Swapping side chains on a nanobody against a nucleotidyltransferase

The target was a nucleotidyltransferase from the archaeon Nanobdella aerobiophila. Its site combined a loop rich in aromatic residues, a largely hydrophobic strand and parts of nearby helices, with charged side chains scattered among them.

Target sequence: MNDLEIIKKVIYDVANEYNIKIDKIILFGSRARGDYREDSDYDILIITEEKIDYNIINDFWISLFDRLTDILHKDIDLILIDKKDFEKKKIYRGFVYYWAEKEGILIK

Starting binder, a nanobody of 116 residues: QVQLVESGGGLVQPRGSLRLSCAASGFSIFFFDMSWYRQAPGKEREMVSTIGKYRDITNYSDSVKGRFTISRDNAKNTVYLHMNSLKPEDTAVYYCNAERGTYNPWGQGTQVTVSS

Predicted complex (target, then binder):
């Protein structure tokens, strides 16, 4: 199973455990551009269908981070945002969301 | 404690200049997209300018293009907004913001007033 398939599986497994619905997952940064080293971070943007409950968001983030780092043995840069916020903010070139959509790889 | 503190506001004559500073503490701005917003009395807060963590790419609202310049100094943990050719419609409280998904702290704001 390649790294992107592992990333997808872990994210959906953890999201299901927290009853969180995923809109889409975008790999961005050097790995998406193709100018990475083998020890480069995985830059991952997770877009959820709805805003995540304040009371569980930290636990959800930690669970994702721990499982992904355990499997990939690489540093993970993990960003969470809900679909509504993403759609609103992605139009600004100064935000990471613009570049994730423009240059990122949708993980299917 | 995570904190953003804006400074450099004040009263200025039309066509004057000001430089706003936004000092961050408790976190490094290196990891964030940074932005300036403003809010005039009775209006919604509006985006003025952004400067990205990735490639330091800047964005400006149409109302400030060519007059304002955003910059960042990661070593000083500070973001700047250099404002030139100020107009009465630039009168507002200016806010600094750091953006990274669901975590986006705000400053308390600094007042800019352009007299006639």
């Amino acid at each position: 199973m390649n790294d992107l398939e592992i990333i997808k599986k872990v994210i959906y497994d953890v999201a299901n455990e927290y009853n969180i619905k995923i809109d889409k997952i975008i790999l961005f940064g050097s790995r998406a551009r193709g100018d990475y080293r083998e020890d480069s971070d995985y830059d991952i943007l997770i877009i959820t269908e709805e805003k995540i409950d304040y009371n569980i968001i930290n636990d959800f983030w930690i669970s994702l981070f721990d499982r992904l780092t355990d499997i990939l043995h690489k540093d993970i840069d993990l960003i969470l945002i809900d679909k509504k916020d993403f759609e609103k903010k992605k139009i600004y070139r100064g935000f990471v969301y613009y570049w994730a959509e423009k240059e990122g790889i949708l993980i299917k | 404690q995570v904190q953003l503190v804006e400074s450099g506001g004040g009263l200025v004559q039309p066509r004057g200049s000001l430089r706003l500073s936004c000092a961050a503490s408790g976190f490094s701005i290196f990891f964030f997209d940074m932005s300036w917003y403003r809010q005039a009395p009775g209006k919604e807060r509006e985006m003025v300018s952004t400067i990205g963590k990735y490639r330091d790419i800047t964005n400006y609202s149409d109302s400030v293009k060519g007059r304002f310049t955003i910059s960042r100094d990661n070593a000083k943990n500070t973001v700047y907004l250099h404002m030139n050719s100020l107009k009465p419609e630039d009168t507002a409280v200016y806010y600094c913001n750091a953006e990274r998904g669901t975590y986006n702290p705000w400053g308390q704001g600094t007042q800019v007033t352009v007299s006639s």

All structures and binding effects described here were computed, not measured in a laboratory. Numbering is sequential along each chain and follows no antibody scheme.

At the start, binder D33 in the first binding loop, CDR1, and T50 in CDR2 lay against target G94 and F95. In CDR3, binder E99 and R100 formed salt bridges with target K89 and D77, respectively. Each variant was made from the running best, initially this design.

The first variant combined D to T at position 33, I to R at position 57 and T to D at position 102, and predicted recognition of the target was far poorer. Binder D33 had hydrogen-bonded to the backbone of target V96, binder I57 had rested against target R93 and W99, and binder T102 against target I57 and L80. The new charges may have suited those neighbors poorly, but the variant could not be placed reliably.

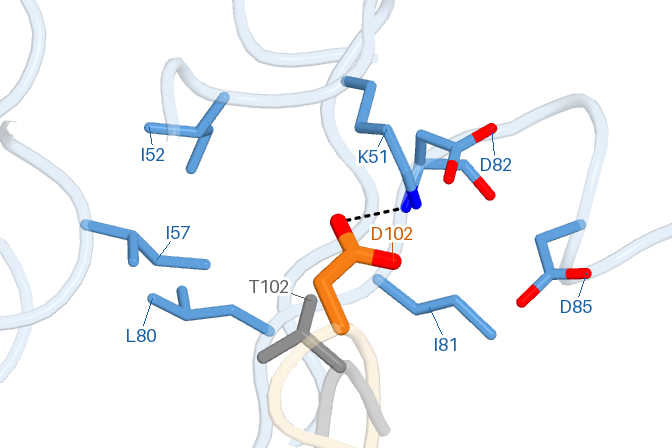
T to D at position 102 near target I57, L80 and D82, with the old side chain gray, the new one orange and target residues blue. In every panel, a dashed line is a polar contact in that particular model; the text follows the consensus of the predictions, so the two can differ.

Swapping Y to L at position 54, E to Y at position 99 and N to Y at position 104 seemed to hurt predicted binding badly. Binder Y54 had made no steady contact and N104 had only grazed target K89, whereas binder E99 had formed a salt bridge with that lysine and a hydrogen bond with target Y97. No dependable complex emerged, though losing the acid was a plausible cause.

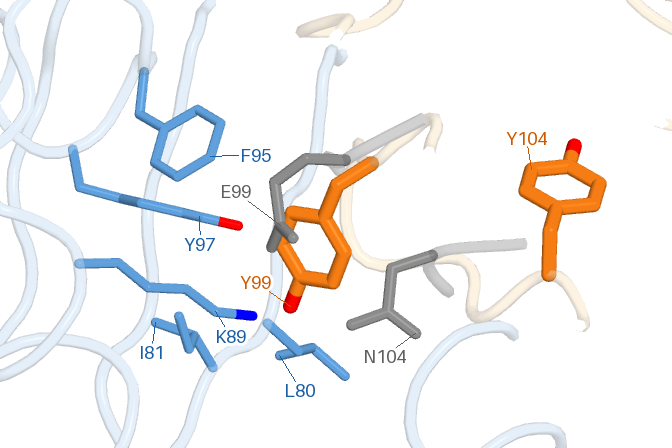
E to Y at position 99 and N to Y at position 104, overlaid on the earlier pose, near target K89, F95 and Y97.

Together, I to A at position 57 and T to Y at position 102 made predicted binding stronger. In CDR2, the small alanine still touched target R93 and W99. In CDR3, the tyrosine offered a broad ring to target I57 and L80, although the backbone hydrogen bond to L80 dropped out. Elsewhere, binder Y54 settled against target W99 and hydrogen-bonded to target R33 and E103. Both swaps were carried forward in the new running best.

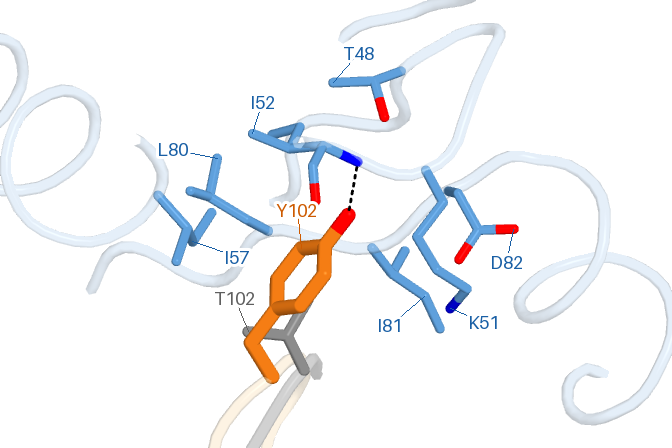
T to Y at position 102 near target I52, I57 and L80.

For D to E at position 33, N to Y at position 59 and E to V at position 99, the computed effect on binding was strongly unfavorable. Binder D33 had fitted against target G94 through V96, and binder N59 against target Y92. Both grew larger, while valine could not replace the salt bridge to target K89. With no trustworthy placement, the blame could not be divided.

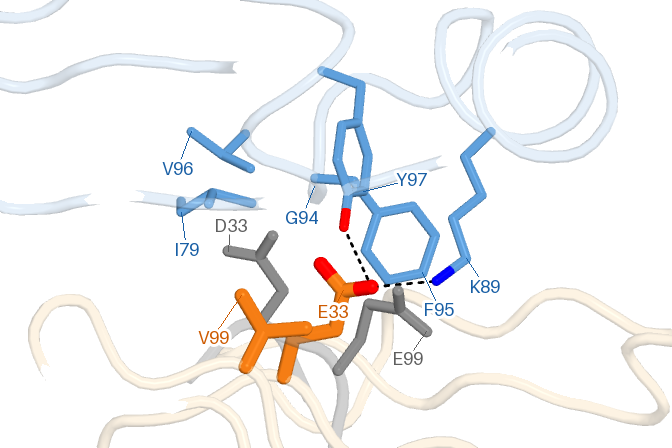
D to E at position 33 and E to V at position 99 near target K89, F95, V96 and Y97.

With T to Y at position 50, R to L at position 55 and N to I at position 59, there was reason to expect much weaker binding. In CDR2, T50 had hydrogen-bonded to the backbone of target G94, R55 had paired with target E103, and N59 had touched target Y92. The new contacts were uncertain, but tyrosine may have been too bulky so close to the target's loop.

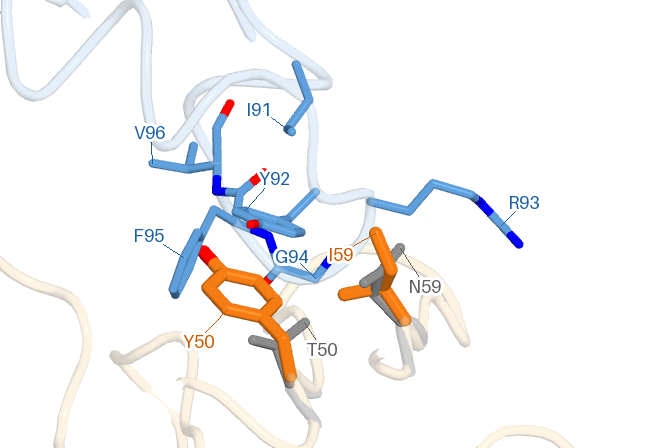
T to Y at position 50 and N to I at position 59, overlaid on the earlier pose, near target Y92, G94 and F95.

In the variant with S to R at position 35 and Y to V at position 54, predicted recognition was far poorer. Binder S35 had only brushed target F95, and a long, charged arginine may not have fitted there. Valine also lacked the hydroxyl that let binder Y54 bond to target R33 and E103. Either could have mattered, and no clear arrangement emerged to separate them.

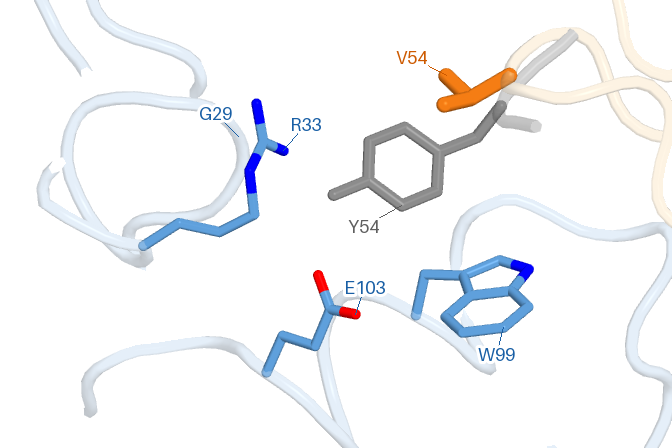
Y to V at position 54, overlaid on the earlier pose, near target R33, W99 and E103.

Swapping D to R at position 33, R to Q at position 55 and Y to F at position 102 seemed to hurt modelled binding severely. This reversed a charge beside the backbone of target V96, removed the charge facing target E103, and took the hydroxyl off the ring beside target I57. The reversal looked the most disruptive, but the binder's position was too uncertain to confirm it.

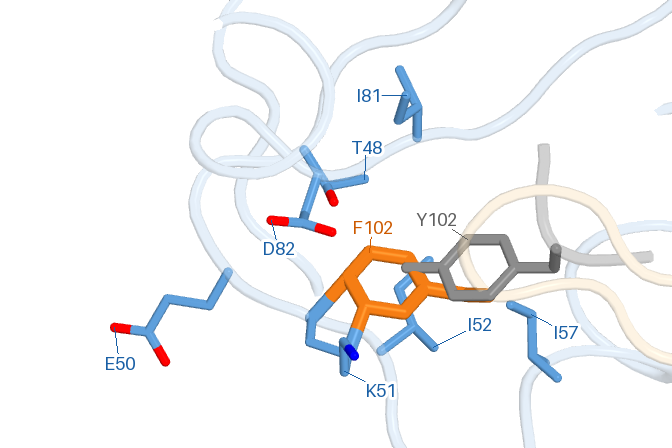
Y to F at position 102 near target I52, I57 and D82.

On its own, Y to S at position 102 made predicted binding weaker. The serine hydrogen-bonded to the backbone of target L80, but gave up the ring's packing against target I57 and L80. Binder Y54 also lost its hold on target R33, W99 and E103. Covering this hydrophobic patch was apparently worth more than the added hydrogen bonding, and may have helped seat CDR2.

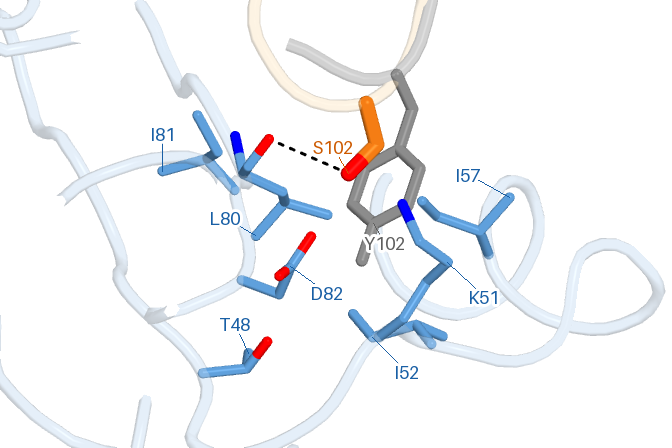
Y to S at position 102 near target I57, L80 and I81.

For E to L at position 99, the computed effect on binding was strongly unfavorable. The glutamate had lain against target F95 while bonding to target K89 and Y97. Leucine is similar in size, but its side chain forms neither salt bridges nor hydrogen bonds. Although the variant had no reliable placement, this isolated swap suggested that the acidic group mattered greatly.

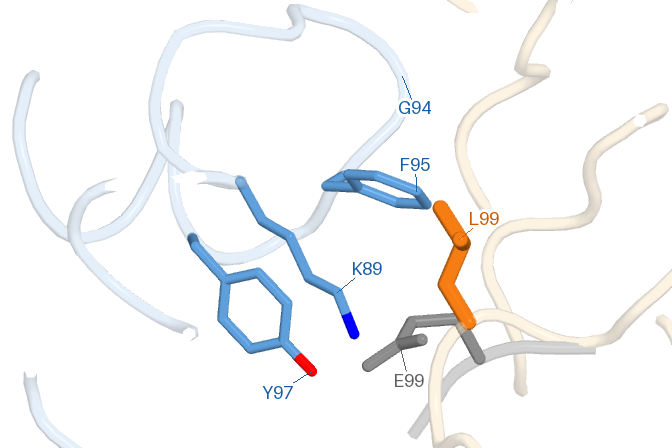
E to L at position 99, overlaid on the earlier pose, near target K89, F95 and Y97.

With D to E at position 33, G to L at position 52 and T to L at position 58, there was reason to expect far weaker binding. Binder G52 had made a backbone hydrogen bond with target G94, while binder T58 had only skimmed target R93. Adding a side chain at that close approach, or lengthening the acid beside target V96, may have pushed the chains apart. The new geometry remained unresolved.

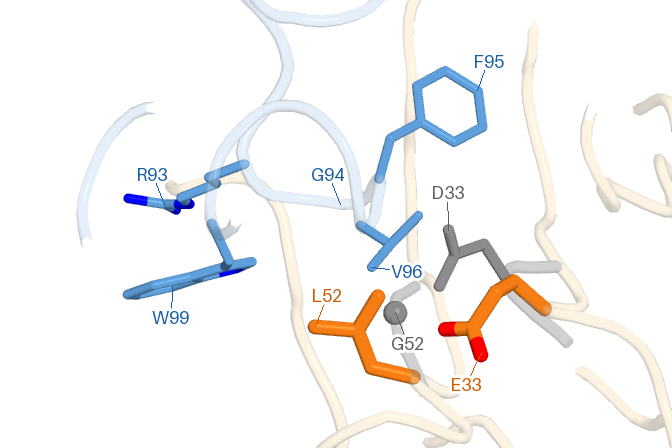
D to E at position 33 and G to L at position 52 near target G94, F95 and V96.

In the variant with D to I at position 33 and A to Y at position 57, predicted recognition was much poorer. Isoleucine's side chain could not hydrogen-bond to target V96, and tyrosine may have crowded target R93 and W99 where alanine had fitted. There was no convincing complex against which to check either idea.

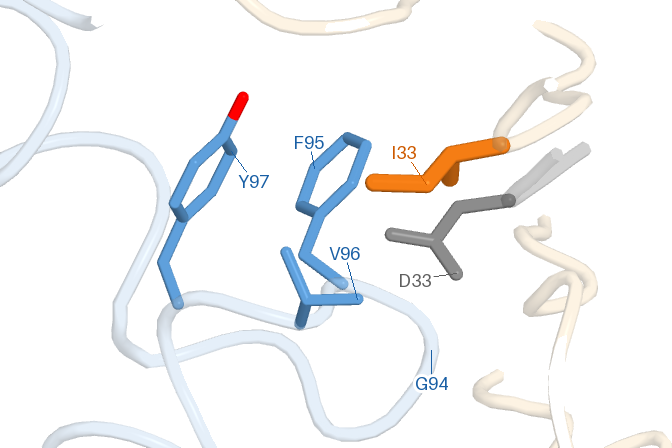
D to I at position 33 near target G94, F95 and V96.

Swapping R to K at position 55 seemed neutral for predicted binding. The arginine had leaned on target W99 and formed a salt bridge with target E103, but it also sat near the like charge of target R33. Lysine made no lasting contact, so lost attraction and relieved repulsion may have roughly cancelled. The running best kept its arginine.

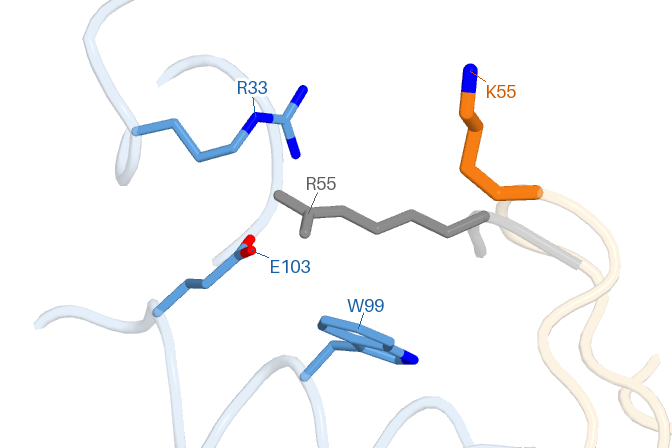
R to K at position 55 near target R33, W99 and E103.

G to M at position 101 made predicted binding much weaker. The backbone of this CDR3 glycine had hydrogen-bonded to target Y97, and the methionine variant could not be positioned with confidence. Glycine takes little room and allows unusual backbone angles, and the loop may have needed either property.

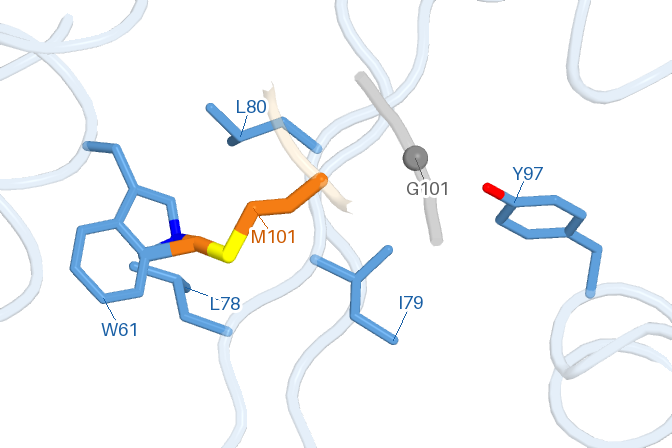
G to M at position 101 near target W61, I79 and Y97.

For R to F at position 100 with Y to S at position 102, the computed effect on binding was unfavorable. Phenylalanine lost the salt bridge to target D77 and only grazed target I79 and L80, while serine again traded packing for hydrogen bonds, here with target K51 and L80. Binder Y54 lost its bonds to target R33 and E103, and binder A57 left target W99. New contacts, including a salt bridge from binder K53 to target D77, apparently did not compensate.

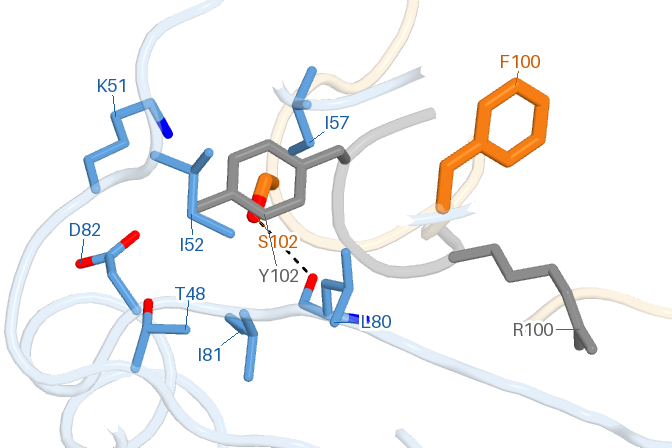
R to F at position 100 and Y to S at position 102 near target K51, I57 and L80.

With K to F at position 53, there was reason to expect stronger binding. This CDR2 lysine had no steady partner in the running best, whereas phenylalanine lay against target V96, a natural hydrophobic match. Next door, binder Y54 gave up its bond to target E103 but gained packing against target F28 and V96 and a hydrogen bond to the backbone of target G29. The benefit probably came from both rings, and F53 joined the running best.

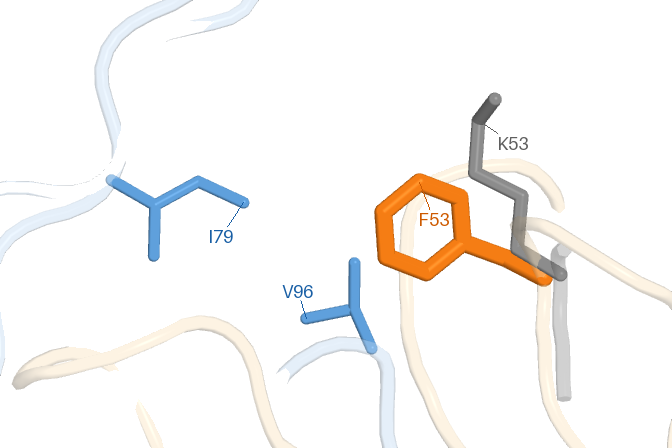
K to F at position 53 near target I79 and V96.

In the variant with Y to F at position 54, predicted recognition was poorer. The ring still nestled against target F28, G29, V96 and W99, but the hydrogen bonds to target R33 and the G29 backbone disappeared. Because the side chains differ only by a hydroxyl, those bonds were the likely source of tyrosine's advantage.

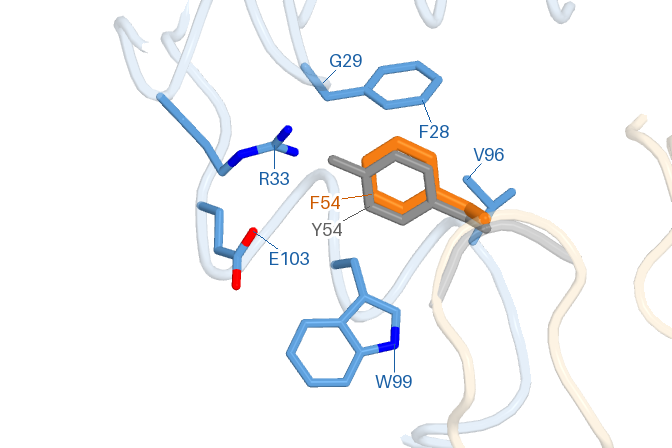
Y to F at position 54 near target F28, G29, R33 and W99.

Swapping F to T at position 31, E to D at position 99 and Y to F at position 103 seemed to help predicted binding. Binder positions 31 and 103 had no steady target contact before or after. The shorter acid kept the salt bridge to target K89, the hydrogen bond to target Y97 and the packing against target F95, though it sat near the like charge of target D85. These contacts did not explain the gain, and no swap could be credited alone. All three were carried forward.

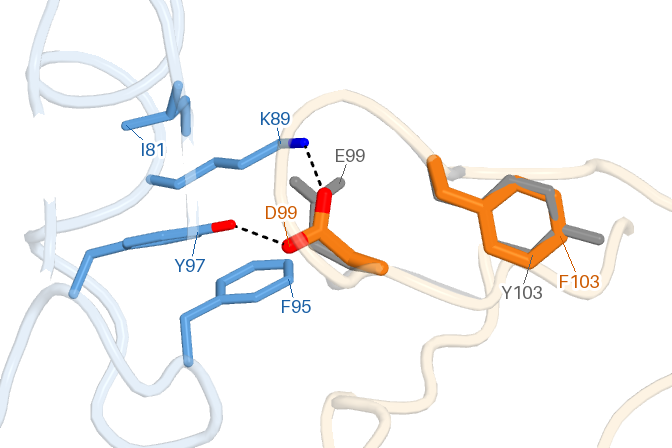
E to D at position 99 and Y to F at position 103 near target K89, F95 and Y97.

That variant was the best overall, with far better predicted binding than the starting design. It differed from the start by carrying T31, F53, A57, D99, Y102 and F103.

Final sequence: QVQLVESGGGLVQPRGSLRLSCAASGFSIFTFDMSWYRQAPGKEREMVSTIGFYRDATNYSDSVKGRFTISRDNAKNTVYLHMNSLKPEDTAVYYCNADRGYFNPWGQGTQVTVSS

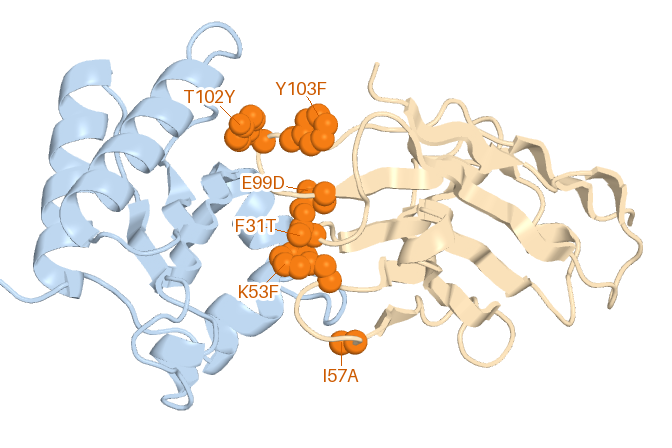
The whole final complex, with the target pale blue, the binder pale orange and side chains that differ from the start as orange spheres.

For this target, the predictions favored an acid at binder position 99, either E or D, facing target K89 and Y97. They also favored aromatic rings on hydrophobic surfaces: F53 against target V96, and Y102 against target I57, L80 and, in the final complex, W61. At binder position 54 they preferred tyrosine, whose hydroxyl could reach target G29 and R33.

Around those anchors, the favored binder kept D33, T50 and G52 against the target's backbone at G94 and V96, G101 beside target Y97, a small A57 beside target W99, and R100 paired with target D77. Of these, only G101 was tested alone. Binder position 55 tolerated lysine. The predictions argued against a hydrophobic residue at binder position 99, bulk at 101, serine at 102 and losing the hydroxyl at 54, and more tentatively against replacing D33 or enlarging the small residues that hugged the target's loop.